Our target is SsrA-binding protein, from bacteria.

Target sequence: MAAKATSEKGFKTITDNRRARHEYHVIETYEAGIALSGTEVKSLRAGKANLQDAFARVENGEMMLYNLHISPYEQGNRFNHEPKRTRRLLMHKQEILRLYGKVREKGLALIPLKVYFNPRGKVKVQLALAQGKKSYDKRHDIAARDAKRDMDRAMRERQKM

Starting minibinder: SLERIIEALMDFPNFDDDDFERFYDQNGDGSYSPEEVARVKAEFEEFLERERPEILREEREEQ

Co-folded model of the target and the binder:
Amino acid sequence: MAAKATSEKGFKTITDNRRARHEYHVIETYEAGIALSGTEVKSLRAGKANLQDAFARVENGEMMLYNLHISPYEQGNRFNHEPKRTRRLLMHKQEILRLYGKVREKGLALIPLKVYFNPRGKVKVQLALAQGKKSYDKRHDIAARDAKRDMDRAMRERQKM
Amino acid sequence: SLERIIEALMDFPNFDDDDFERFYDQNGDGSYSPEEVARVKAEFEEFLERERPEILREEREEQ
């Protein structure tokens, strides 16, 4: 019936972080863009990604995603990407600042829950502010120390008037 | 390797209007003058070159 009008191509999940959903209580979620190369996008269209060990941190006022694995593009060769390179997430400044402040709280972490295509065919990341269910997260303490350095740098940038 | 950096800069296949607004919100001064827009775009390109050291290491050997 709706042959040409509709697109069921709303959102399409590429990979989901099922382990994170078992290990954390999700408090808030955010959509983030992600800066990718052409070979990374091509690999993601083939579903070649893994979020198992991924996490995010605010560094220098920017949200950075660590340990997202995107497999090399098979056609491939000399112009492929590094599979686990650190990647920048694109979020509103107020979202970054809010999460920066919240992640100092004990047991809170920034964890990607899934990577997906939006209706325009662009890759996005669902990022969660999440609380560990069982034990104190040592990564949270490290992020708080690094976040202080990032905040000092970001405040210098704001005062460049 | 230089080609990889150029490919990444010239091909932002994963960059839509929402992503541009997020990036501008992070790096702009609140105005949308043509000069400020151009500055912020240059900062994004510079950021990609700076934050992709694996590509830059490979670049130095293409001579």

All the structures and binding effects here are computed rather than measured, and they may be mistaken.

## Round 1: Positions 16 and 27

We begin with D16N and N27D, a pair disfavored by the calculation. In the starting design, the binder's loop residue Asp16 forms a salt bridge with target Lys124 and a hydrogen bond with target Asn118, while Asn27 only grazes target Arg88. The variant cannot be placed reliably. Asparagine keeps aspartate's shape without its charge, so the missing salt bridge is a reasonable suspect.

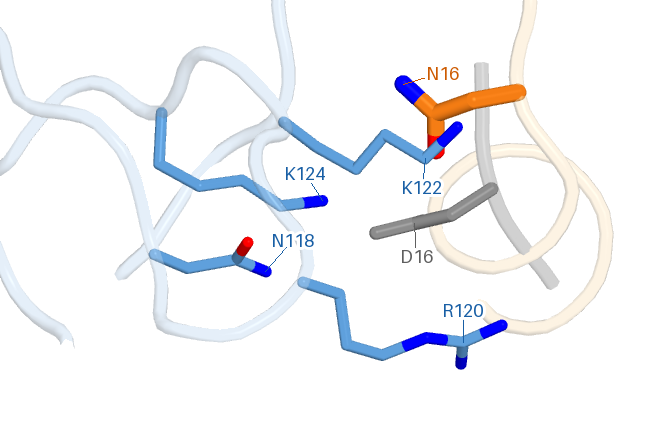
D16N near target Asn118, Arg120, Lys122 and Lys124, with the old side chain gray, the new one orange and target residues blue. Dashes in these pictures mark polar contacts in a single prediction; a bond that most other predictions lack is treated as absent in the text.

## Round 2: Positions 3, 4, 15 and 21

Next come E3D, R4K, F15R and E21D, and the calculation disfavors them. The binder's positions 3 and 4 have no lasting target contact, and Glu21 just brushes target His92. Its Phe15, though, rests against target Leu90. No dependable pose emerges, perhaps because a charged arginine is a poor partner for that leucine.

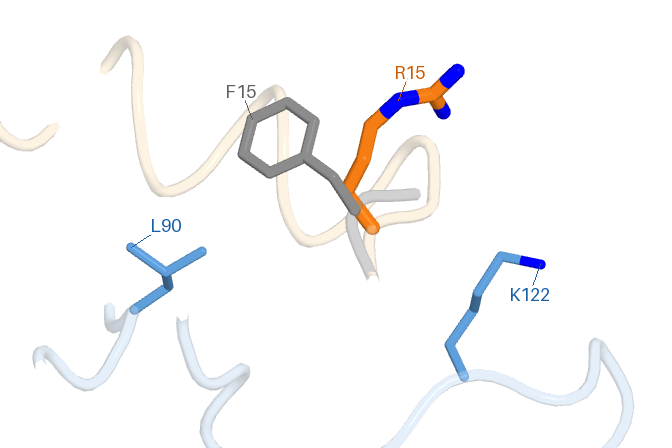
F15R beside target Leu90 and Lys122.

## Round 3: Positions 16 and 19

D16Q with D19H is disfavored by the calculation. Both binder aspartates pair with the target's Lys124, and Asp19, in the second helix, also lies against target Leu90. Glutamine and a largely neutral histidine would leave that lysine without these acidic partners, which may explain why the variant's position is uncertain.

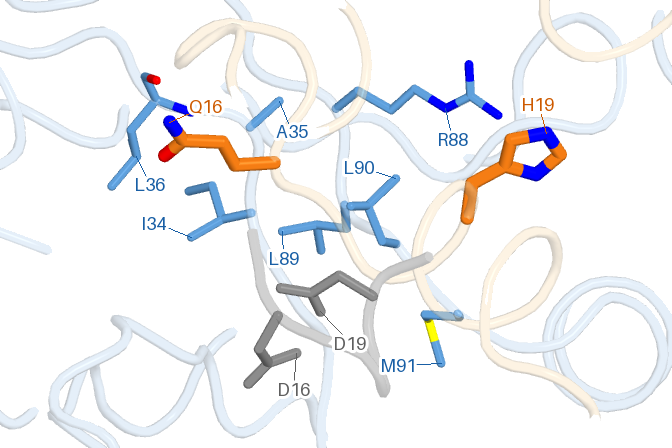
D16Q and D19H laid onto the earlier pose, with target residues including Ile34, Arg88 and Leu90.

## Round 4: Positions 17 and 25

Now take D17E and D25S, both in the second helix. The calculation favors them, and they enter the working design. Serine preserves Asp25's hydrogen bond to the backbone of target Lys93, a bond that needs no charge. Glu17 gives up Asp17's salt bridge with target Arg120, but the binder shifts, bringing its Ile55 against target Ser37. The gain may come from that repositioning; we cannot assign it to either mutation.

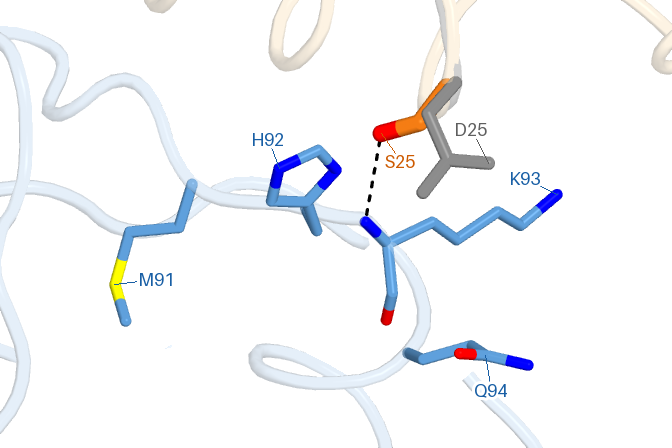
D25S beside target Met91, His92, Lys93 and Gln94.

## Round 5: Positions 14, 16, 47 and 54

The combination N14I, D16N, F47I and E54W is strongly disfavored by the calculation. The binder's Asn14 hydrogen-bonds to the backbone of target Ile34 and Val123, something an isoleucine side chain cannot do. Its Asp16 now pairs with target Arg120 as well as Lys124, so neutralizing it is probably costly. In the third helix, Phe47 and Glu54 touch target Arg88 and Phe79, respectively. With all these disturbed, we get no trustworthy pose.

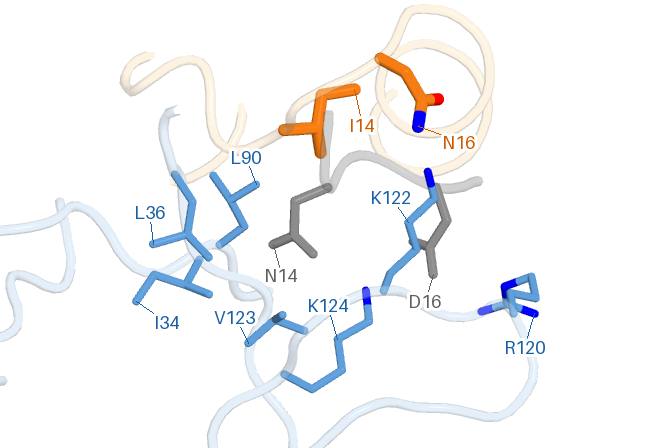
N14I and D16N laid onto the earlier pose, near target Ile34, Arg120, Val123 and Lys124.

## Round 6: Positions 8 and 21

What about A8E and E21D? The calculation disfavors the pair. The binder's position 8, in the first helix, stays clear of the target, and position 21 still only skims target His92. The pose moves, however: binder Phe12 and Pro13 gain contacts with target Ala35 and Lys122, while binder Phe47 and Ile55 leave target Arg88 and Ser37. The mutated residues' own contacts do not explain the result.

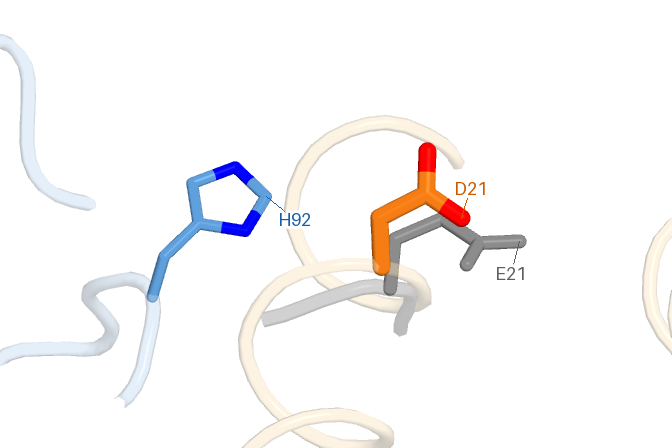
E21D next to target His92.

## Round 7: Positions 18, 26, 27 and 55

Here we have D18E, Q26N, N27G and I55W, together disfavored by the calculation. The binder's Gln26 hydrogen-bonds to target Arg88 and the backbone of target Met91, and the shorter asparagine may not reach both. Glycine could loosen the second helix, tryptophan adds bulk by target Ser37, and Glu18 lengthens an acid lying between target Arg120 and the like-charged Glu31. Without a reliable pose, these remain possibilities.

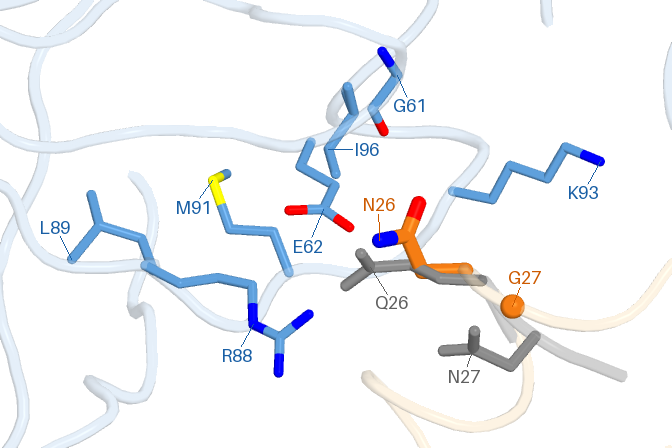
Q26N and N27G, with target residues including Arg88, Met91, Lys93 and Ile96.

## Round 8: Positions 14 and 16

With N14S and D16H, the calculation disfavors the design by a wide margin, and its placement is unresolved. Serine can hydrogen-bond, but it is probably too short to span the backbone of target Ile34 and Val123 as the binder's Asn14 does. Histidine, meanwhile, removes the negative charge facing target Arg120 and Lys124.

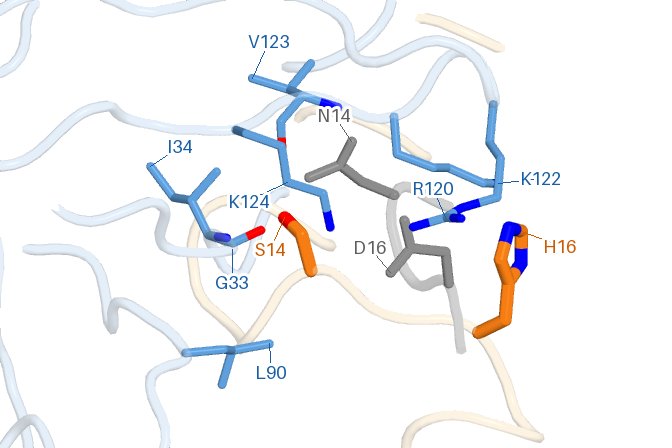
N14S and D16H laid onto the earlier pose, near target Ile34, Arg120, Val123 and Lys124.

## Round 9: Positions 25 and 26

The neighboring mutations S25Q and Q26W are disfavored by the calculation. The binder's Ser25 bonds to the backbone of target Lys93, and its Gln26 fits against target Lys93 and Ile96 while bonding to Arg88 and Met91. Larger side chains may crowd this spot, and tryptophan lacks glutamine's hydrogen-bond acceptor. No convincing pose is available to check either idea.

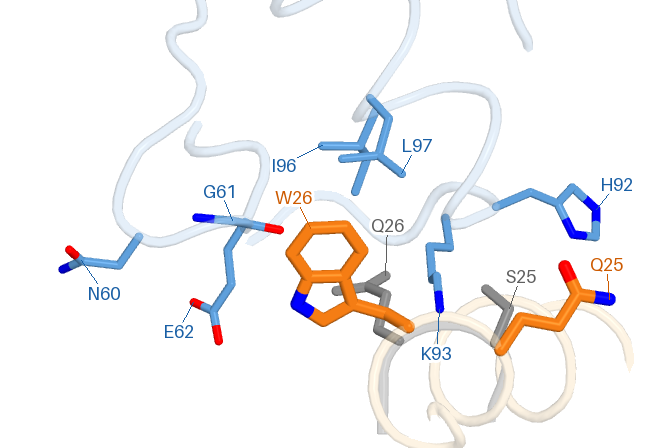
S25Q and Q26W, with target residues including His92, Lys93 and Ile96.

## Round 10: Positions 15, 22, 26 and 55

The calculation heavily disfavors F15Y, R22Q, Q26M and I55T. The binder's Arg22 lies along target Leu90, Met91 and His92 and pairs with target Glu31; glutamine cannot supply that charge. Methionine removes the amide at position 26, while tyrosine and threonine bring hydroxyls toward target Leu90 and Ser37, respectively. Any of these could contribute, and the variant has no well-defined placement.

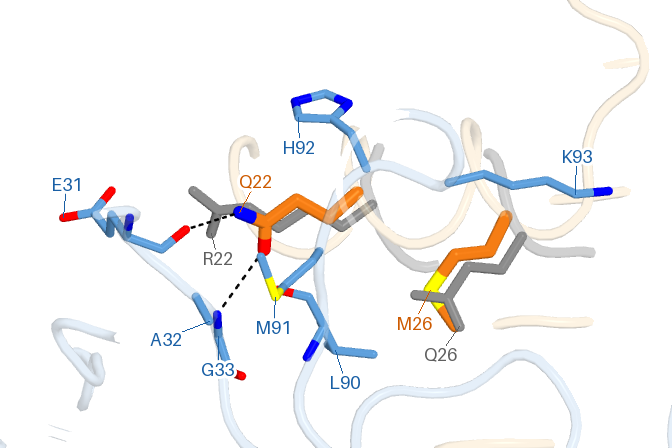
R22Q and Q26M near target Glu31, Leu90, Met91 and His92.

## Round 11: Positions 6 and 54

I6L and E54R are favored by the calculation, so we carry both forward. Neither new residue holds a steady target contact, and Glu54's contact with target Phe79 disappears. Elsewhere, binder Phe47 and Ile55 lose their contacts, but the loop engages further: Phe12 meets target Ala35, Phe15 meets target Ile34, and Pro13's backbone bonds to target Lys122. The benefit looks indirect, although a similar exchange accompanied a disfavored result in round 6.

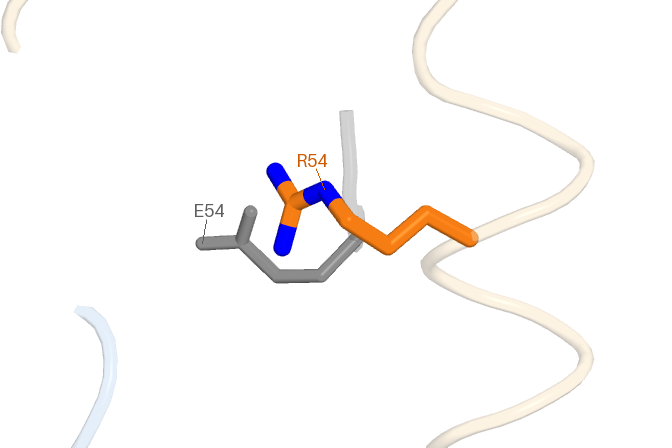
E54R with the old binder laid onto the new pose, and no target residue close enough to draw.

## Round 12: Positions 12, 14, 15 and 26

Consider F12Y, N14W, F15V and Q26I, which the calculation sharply disfavors. This time we have a pose to inspect. The binder's Trp14 touches target Gly38 and Val41 but loses the backbone bonds to Ile34 and Val123. Its Val15 keeps target Leu90 but no longer reaches Ile34 or Ala35. Its Ile26 keeps target Ile96 while losing the bonds to Arg88 and Met91. Binder Tyr12 adds a hydrogen bond to target Arg88, apparently too little compensation.

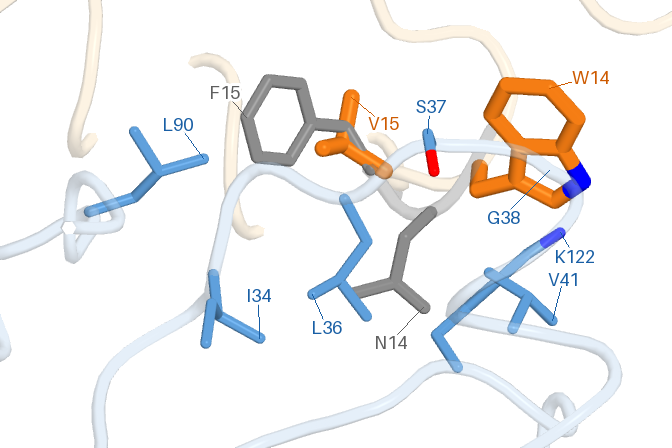
N14W and F15V near target Ile34, Gly38, Val41 and Leu90.

## Round 13: Positions 15, 19, 26 and 62

F15I, D19E, Q26E and E62D look conservative, yet they are strongly disfavored by the calculation and yield no credible pose. Isoleucine may cover less of target Ile34, Ala35 and Leu90 than the binder's Phe15 does. Glutamate at 26 cannot donate a hydrogen bond to the backbone of target Met91. The other mutations alter the reach of acids beside target Lys124 and Lys42.

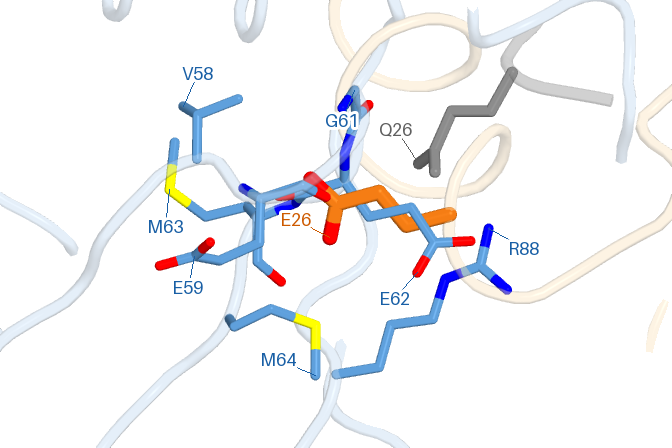
Q26E laid onto the earlier pose, with target residues including Glu62, Met64 and Arg88.

## Round 14: Positions 8 and 43

Pairing A8E with E43K gives a design the calculation disfavors. Neither binder position contacts the target consistently, before or after. Even so, binder Phe15 loses target Ile34 and Ala35, and binder Phe23 loses target Leu90. Reduced hydrophobic contact could account for the outcome, though how these mutations cause it is unclear.

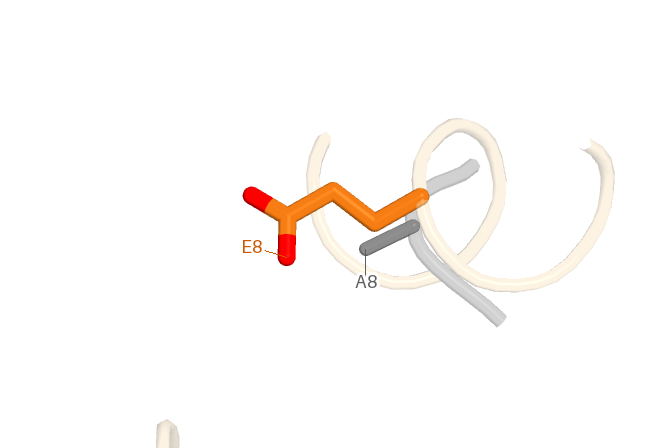
A8E, with no target residue near enough to draw.

## Round 15: Positions 19, 22, 25 and 59

D19G, R22F, S25G and E59I come out heavily disfavored by the calculation. They remove the binder's charged partners for the target's Lys124, Glu31 and Arg45, along with the serine beside its Lys93. The glycines may also destabilize the binder's second helix. The pose is undetermined, so we cannot separate lost contacts from a less stable fold.

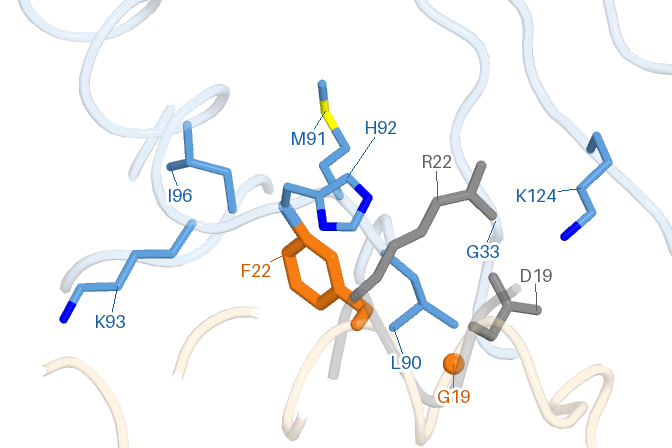
R22F and D19G near target Leu90, Met91, His92 and Lys124.

## Round 16: Positions 8, 23, 28 and 55

The calculation strongly favors A8E, F23L, G28S and I55Q, and all join the working design. The binder's Glu8 now forms a salt bridge with target Arg88. Its Leu23 keeps target Leu90 but gives up Phe23's contact with Arg88. That may free the arginine, since Glu8 found no partner in the earlier rounds with Phe23 present. Where binder Ile55 only grazed the target, Gln55 hydrogen-bonds to target Lys122 and the backbone of Arg120. Binder Ser28 has no steady contact. These polar links plausibly help, but none is tested alone.

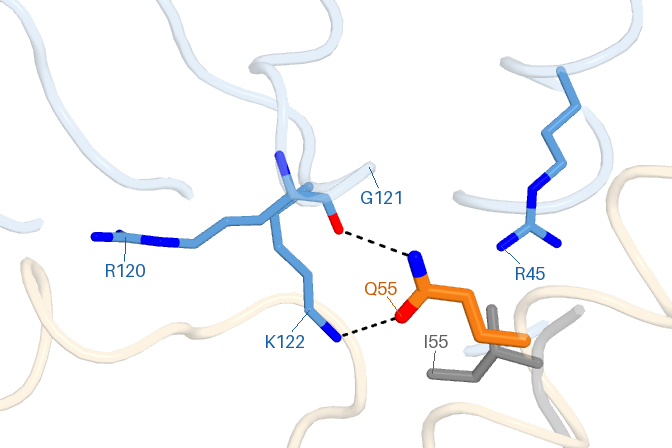
I55Q near target Arg45, Arg120, Gly121 and Lys122.

## Round 17: Positions 13, 15, 48 and 62

P13R, F15L, L48K and E62D are markedly disfavored by the calculation. The binder's Arg13 keeps the backbone bond to target Lys122 but loses proline's contact with target Ser37. Its Leu15 retains target Leu90 and loses Ile34 and Ala35, as valine did. Binder Lys48 drops a faint contact with target Lys122, and binder Gln26 loses its bond to target Arg88. A new salt bridge from binder Asp62 to target Arg45 seems unable to offset these losses.

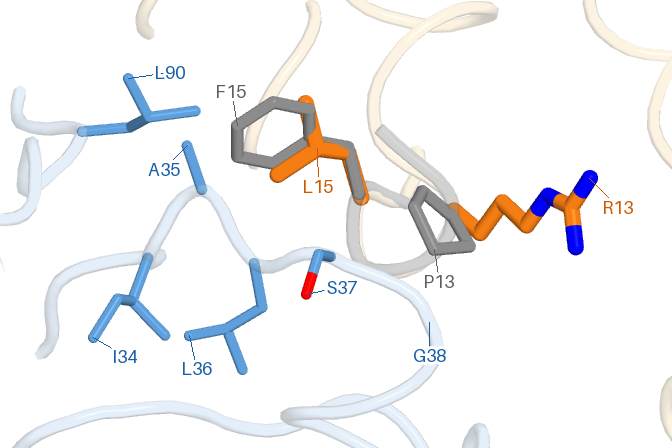
F15L and P13R near target Ile34, Ala35, Ser37 and Leu90.

## What the target asks of a binder

The best design overall comes from round 16, carrying I6L, A8E, D17E, F23L, D25S, G28S, E54R and I55Q. The calculation strongly favors it over the start and places its interface with confidence.

Final minibinder: SLERILEELMDFPNFDEDDFERLYSQNSDGSYSPEEVARVKAEFEEFLERERPRQLREEREEQ

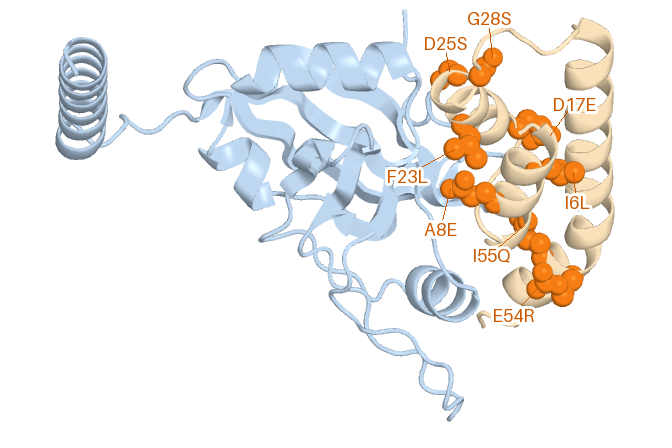
The final complex, with the target pale blue, the binder pale orange and the side chains that differ from the start as orange spheres.

Every round combines mutations, so our lessons are inferences. The predictions favor keeping the binder's central loop: Pro13 against target Ser37, an asparagine at 14 bonding to the backbone of target Ile34 and Val123, and a phenylalanine at 15 covering target Ile34, Ala35 and Leu90.

They also favor matched charges. Binder Asp16 and Asp19 meet target Lys124, the acids at 16 through 18 meet target Arg120, and binder Arg22 meets target Glu31. At the edges, binder Glu8 pairs with target Arg88, apparently when its surroundings allow, and binder Glu58 pairs with target Arg45.

Elsewhere, the favored binder has leucine at 23 against target Leu90, a small polar residue at 25, and glutamines at 26 and 55 that reach the target's backbone and basic side chains.

What the predictions discourage is removing the charge at 16, 19 or 22, shrinking the ring at 15, or replacing the amides at 14 and 26, even with close chemical relatives.